User: The target is an ABM domain-containing protein from Kribbella.

Target sequence: METFEVRIAGFADVDEALAMQETVARVLCPEQEHNGPCEVPWGFSVDGPDQLVLGIYATAEKAASVVEDVRPAVEPREVTLMNGTPGRFDELADQYRIEHPAR

Starting minibinder: SRRKRRLVREVAEVVEELRVRYRVLGPFPKEYKEKLKEKSLEALEVIYRHLKREEEVSEGERREAIREAMEIVERAMRELQ

The predicted pose of the binder on its target:
């Protein structure tokens, strides 16, 4: 498991990017907790005035699945998947460990 | 201890207020509340870092509310150390 960044571009300003947070979070955490992205720790940041950055802690396969779930929700904005920036979303791994005690 | 339970309850209440009133989405107040009871210091640090990230991208009244919650969380962490 690793930290990934799902980057959503094409916003006019930071306020527009931040307004998209709820839409994306709903995709990750649907009202019913059924095999959804809620099992994945996530957090938001912003890069410049025009990108919303979704940090996730997941397997590569799960990260790809998250991207494909997010993409239709934010059309026509571009969505790219990148490796996590070292040091940026470090709390997500800690959150996962707390929520999934060693077995 | 009663002090630990009081601090955990205070944090859970303020995080829930942020979620309900200001739509702060990072920490998971309902499910995460149980983790606070079991792994208080680690969970508080995670909550604090989530709030810090939300604060960095917030403005106005939302930002101020997050900062107030961060102070409550930070105090709780210091008292539990």
């Amino acid at each position: 498991m690793e930290t990934f960044e799902v980057r959503i571009a094409g916003f006019a300003d930071v306020d527009e990017a931040l307004a998209m947070q709820e839409t994306v979070a709903r995709v990750l955490c649907p009202e019913q907790e059924h095999n959804g992205p809620c099992e994945v720790p996530w957090g938001f940041s912003v890069d410049g005035p025009d990108q919303l950055v979704l940090g996730i802690y997941a397997t590569a396969e799960k990260a790809a699945s998250v991207v494909e779930d997010v993409r239709p929700a934010v059309e026509p904005r571009e969505v790219t998947l990148m490796n996590g920036t070292p040091g940026r979303f470090d709390e997500l791994a800690d959150q996962y460990r707390i929520e999934h005690p060693a077995r | 201890s009663r002090r630990k339970r009081r601090l955990v309850r205070e944090v859970a209440e303020v995080v829930e207020e942020l979620r309900v009133r200001y739509r702060v989405l990072g920490p998971f107040p309902k499910e995460y509340k149980e983790k606070l009871k079991e792994k208080s210091l680690e969970a508080l640090e995670v909550i604090y870092r989530h709030l810090k990230r939300e604060e960095e991208v917030s403005e106005g009244e939302r930002r101020e509310a997050i900062r107030e919650a961060m102070e409550i969380v930070e105090r709780a962490m210091r008292e539990l150390q």

Reply: All structures and binding outcomes here are computational predictions, not assay results.

User: What does p.Tyr32Arg do in the binder's helix 2?

Reply: Predicted affinity falls sharply. Tyr32 rests against the target's Glu99. Arginine could in principle pair with that acid, but the variant has no reliable pose, so its contacts are unknown.

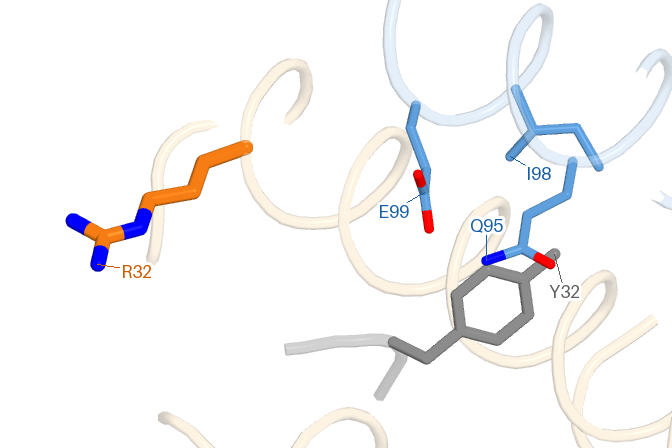
The p.Tyr32Arg variant is overlaid on the earlier pose, with the old side chain gray, the new one orange and target Gln95, Ile98 and Glu99 blue. In every panel, a dashed line is a polar contact in that particular model; the discussion ignores those that don't recur across predictions.

User: And p.His50Arg, in helix 3?

Reply: Predicted affinity falls here too. His50 lies against target Glu91 and hydrogen-bonds to Gln95. The longer arginine may fit poorly, though the variant cannot be placed with confidence.

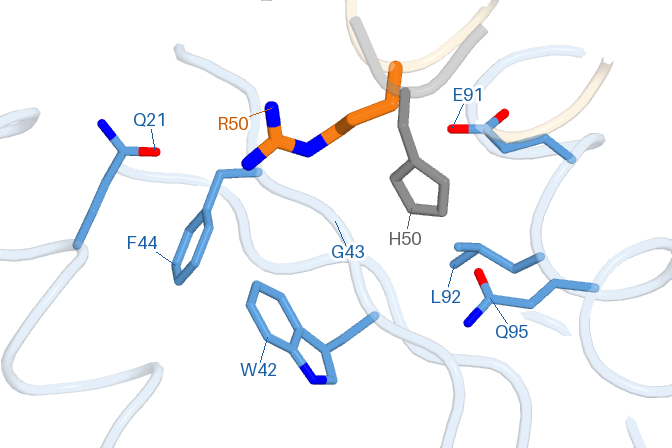
The p.His50Arg variant is overlaid on the earlier pose near target Trp42, Glu91 and Gln95.

User: What about the loop mutation p.Leu25Tyr?

Reply: Predicted affinity rises, making this the running best. Tyrosine keeps leucine's contacts with target Gln21, Glu22 and Trp42, reaches Phe44 and hydrogen-bonds to Glu22. A ring with a hydroxyl plausibly suits this partly aromatic, partly polar patch. The binder's Arg23 also gains contacts with target Asp15, Leu18 and Gln21.

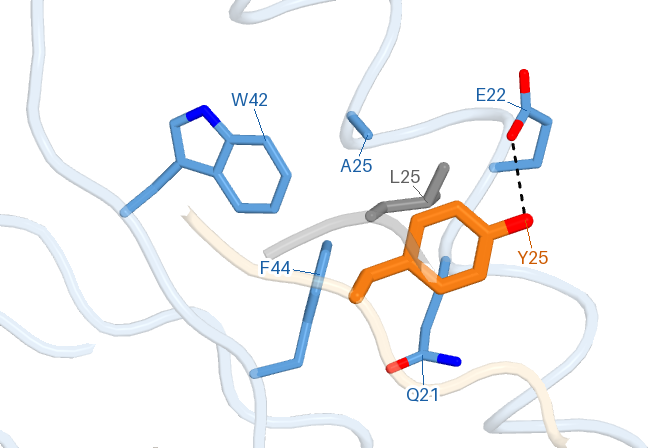
The p.Leu25Tyr site is shown with target Gln21, Glu22, Trp42 and Phe44.

User: With Tyr25 kept, how does p.Glu54Lys in helix 3 fare?

Reply: There is a large fall in predicted affinity. Glu54 only grazes target Phe44, and the lysine variant has no dependable pose. The contacts leave this loss unexplained.

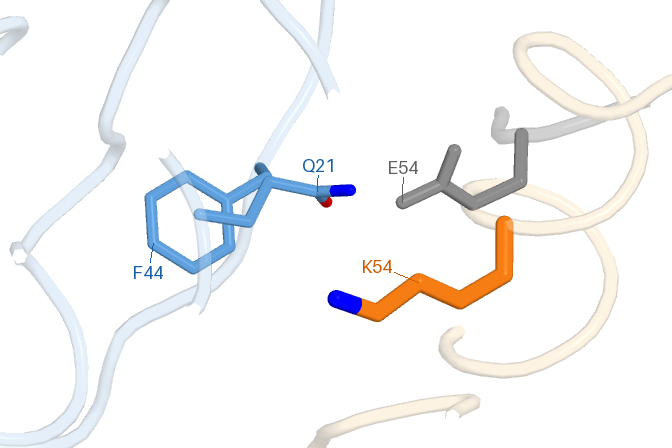
The p.Glu54Lys site appears beside target Gln21 and Phe44.

User: What happens with p.Gly26Leu, next to Tyr25?

Reply: Predicted affinity rises, and Leu26 is carried forward. Both glycine and leucine merely brush target Trp42, so direct contact does not explain it. Elsewhere, binder Arg49 and His50 gain hydrogen bonds to the target's Asp90 backbone and Gln95, respectively, while binder Arg23 loses its bond to target Asp15. Replacing flexible glycine may steady the loop.

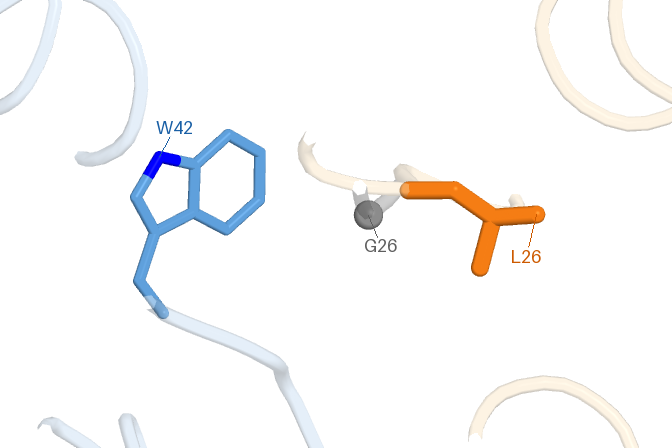
The p.Gly26Leu site is drawn with target Trp42.

User: How about p.Glu42Lys with p.Arg49Phe, both in helix 3?

Reply: Together they make predicted affinity fall steeply. Lys42 keeps glutamate's contact with target Ile98 and adds a salt bridge to Asp94. Phe49 still touches target Glu91 but loses arginine's salt bridge to Asp94 and hydrogen bond to the Asp90 backbone. A nonpolar ring probably suits this acidic patch poorly, though neither mutation is tested alone.

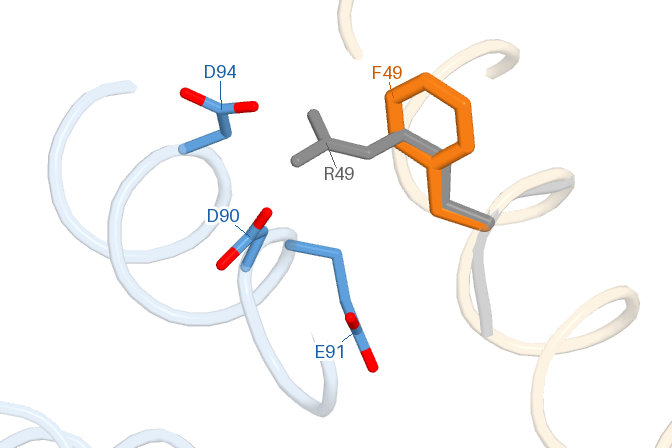
The p.Arg49Phe site is shown with target Asp90, Glu91 and Asp94.

User: And p.Lys33Leu in helix 2, with p.Lys39Arg in the following loop?

Reply: Predicted affinity rises, so both join the running best. Lys39 only skims target Pro101, whereas Arg39 lies against target Ile98 and hydrogen-bonds to the Arg97 backbone. Position 33 has no lasting target contact either way. Binder Tyr25 also gains contact with target Ala25. Arginine's reach and hydrogen-bond donors offer a plausible reason, but the trial cannot separate the mutations.

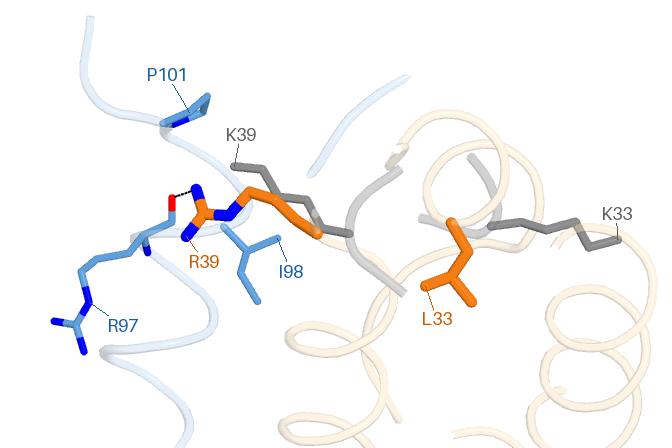
The p.Lys39Arg and p.Lys33Leu mutations appear with target Arg97, Ile98 and Pro101.

User: What does p.Tyr25Arg do to that design?

Reply: Its predicted affinity falls. Arginine retains only target Trp42, giving up tyrosine's contacts with Gln21, Ala25 and Phe44 and the hydrogen bond to Glu22. The binder shifts, and new salt bridges elsewhere apparently fail to make up for the ring.

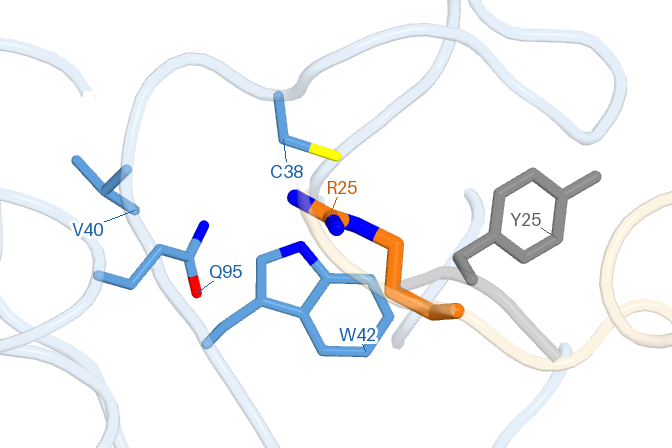
For p.Tyr25Arg, the old binder is overlaid on the new pose near target Cys38, Val40, Trp42 and Gln95.

User: What about pairing p.Arg23Phe, in the loop, with p.Arg49Tyr?

Reply: Predicted affinity falls far below the running best. Arg23 touches target Leu18 and Ala19, and its backbone hydrogen-bonds to Gln21; binder Phe23 makes no stable contact. Tyr49 keeps target Glu91 but loses the bonds to Asp90 and Asp94. The pose moves, and either mutation could be responsible.

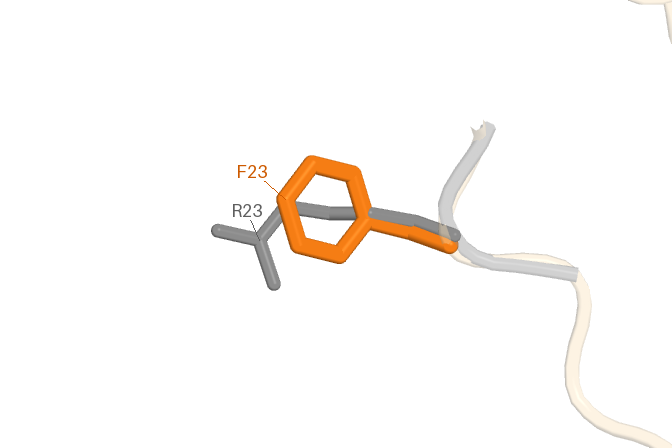
For p.Arg23Phe, the old binder is overlaid on the new pose, with no target residue close enough to draw.

User: How does the loop mutation p.Phe28Tyr fare?

Reply: It brings a fall in predicted affinity. Phenylalanine nestles against target Gln95, Ile98 and Glu99, while tyrosine keeps only Gln95. The added hydroxyl may stop the ring from settling in the same place.

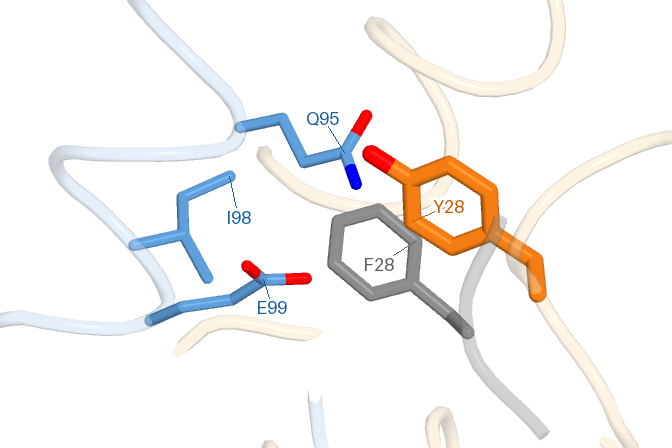
The p.Phe28Tyr site is shown with target Gln95, Ile98 and Glu99.

User: And p.Arg19Lys, in helix 1?

Reply: Predicted affinity is essentially unchanged, so Arg19 stays. Arginine hardly reaches target Glu22, and lysine sits near the like-charged target Arg26. Neither appears to contribute much.

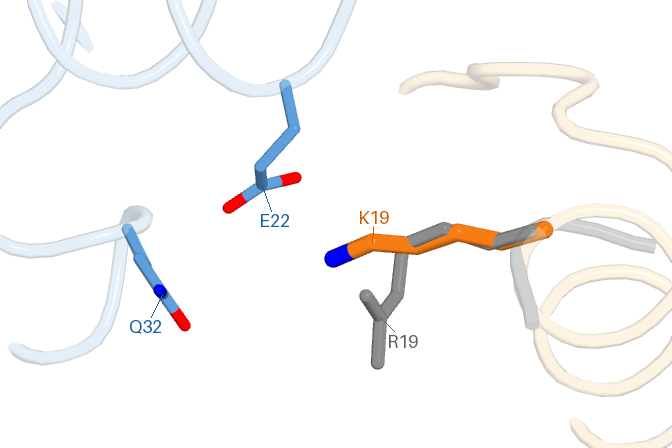
The p.Arg19Lys site appears with target Glu22 and Gln32.

User: What happens with p.Glu54Trp?

Reply: Predicted affinity holds about level, and the mutation is not kept. Unlike the marginal glutamate, tryptophan presses against target Leu18, Gln21 and Phe44 and hydrogen-bonds to the Phe44 backbone. However, binder Tyr25 loses target Ala25 and Trp42, so gains and losses may cancel.

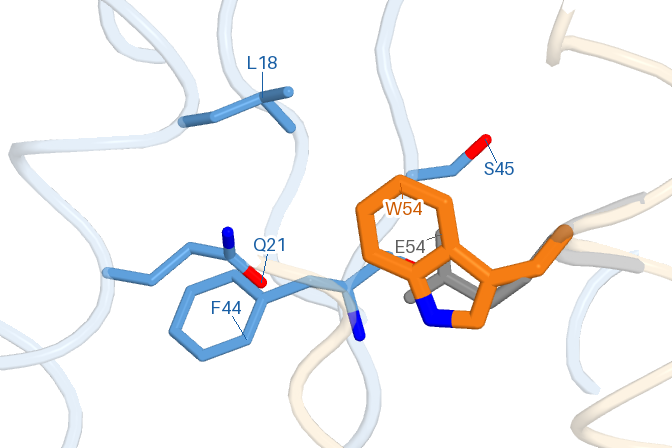
The p.Glu54Trp site is drawn with target Leu18, Gln21, Phe44 and Ser45.

User: How about p.Arg23His together with p.Arg53Lys in helix 3?

Reply: Predicted affinity falls sharply. His23 keeps target Leu18 and Gln21 but loses Ala19. Lys53 retains the salt bridge to target Glu91, adds one to Asp90 and bonds to the Gly87 and Arg88 backbones. It gives up arginine's contacts with target Gly43 and Phe89 and the hydrogen bond to the Phe44 backbone. Arginine's flat head may matter beyond its charge, but neither mutation is isolated.

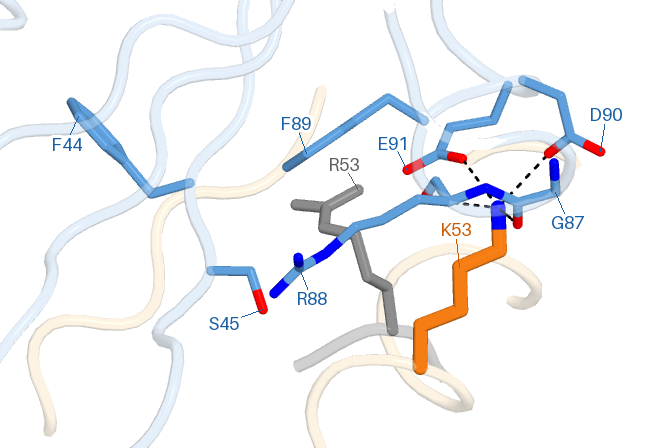
The p.Arg53Lys site is shown with target Phe44, Arg88, Phe89, Asp90 and Glu91.

User: What does p.Tyr32Arg do on the current running best?

Reply: Again, predicted affinity falls. Tyr32 now touches target Pro37 and Glu99 and hydrogen-bonds to the Ile98 backbone. Arginine keeps target Pro37 and bonds to the Gly36 backbone, without pairing with Glu99. Tyrosine seems better at spanning the target's loop and helix.

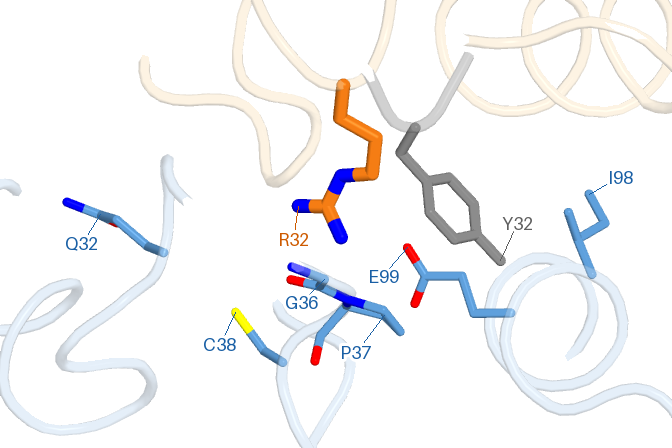
The p.Tyr32Arg site appears with target Gly36, Pro37, Ile98 and Glu99.

User: And p.Phe28Asn with p.Val46Phe in helix 3?

Reply: The pair causes a steep fall in predicted affinity. Small, polar Asn28 loses all the ring's steady contacts. Phe46 adds target Ile98 to valine's contacts with Asp94 and Gln95. Losing binder Phe28 is a plausible cause, though extra bulk at 46 could contribute.

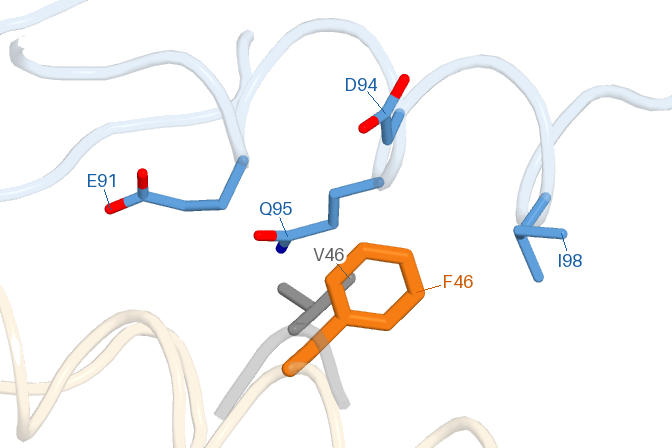
The p.Val46Phe site is drawn with target Glu91, Asp94, Gln95 and Ile98.

User: What about p.Arg23Gly?

Reply: With glycine, predicted affinity falls. Arginine's contacts with target Leu18, Ala19 and Gln21 disappear, the binder shifts, and its Tyr25 loses packing against target Gln21 and Phe44. This suggests that Arg23 helps position the loop.

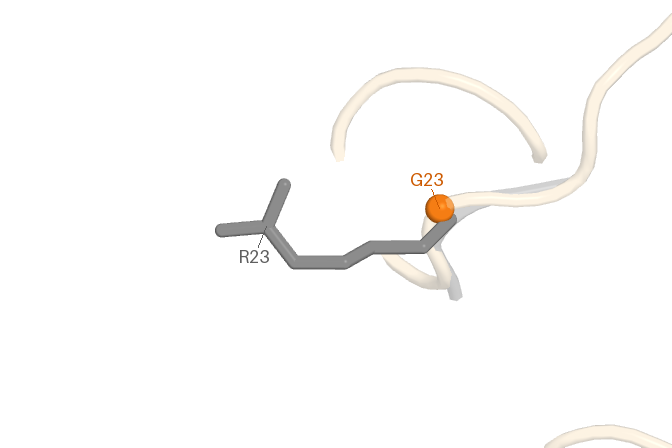
For p.Arg23Gly, the old binder is overlaid on the new pose, with no target residue near enough to show.

User: Which design is best overall?

Reply: The one carrying p.Leu25Tyr, p.Gly26Leu, p.Lys33Leu and p.Lys39Arg. Its predicted affinity is far above that of the start, and its interface is modelled with confidence.

Final sequence: SRRKRRLVREVAEVVEELRVRYRVYLPFPKEYLEKLKERSLEALEVIYRHLKREEEVSEGERREAIREAMEIVERAMRELQ

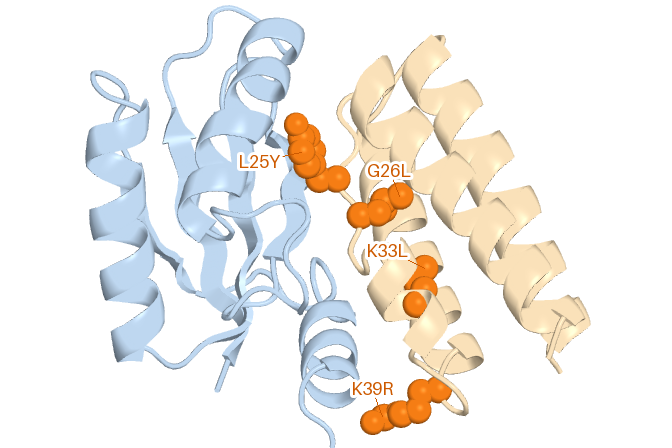
The final complex shows the target in pale blue and the binder in pale orange, with changed side chains as orange spheres.

User: What does this target want from a binder?

Reply: The predictions favor aromatic packing combined with well-placed arginines. On the binder, that means tyrosine at 25 against target Glu22, Trp42 and Phe44, phenylalanine at 28 against target Gln95, Ile98 and Glu99, and tyrosine at 32 between target Pro37 and Glu99. Arginine is favored at 23 beside target Leu18, histidine at 50 beside target Gln95, and leucine over glycine at 26.

Paired mutations give less direct support for binder Arg49 and Arg53 facing the target's acidic Asp94 and Glu91, and for binder Arg39, introduced with Leu33, beside target Ile98.

The predictions disfavor replacing those rings or arginines, or adding positive charge just because the target is acidic, as with arginine at binder positions 25, 32 or 50, or lysine at 54. New contacts, like those of binder Trp54, may bring no predicted gain when existing ones are lost.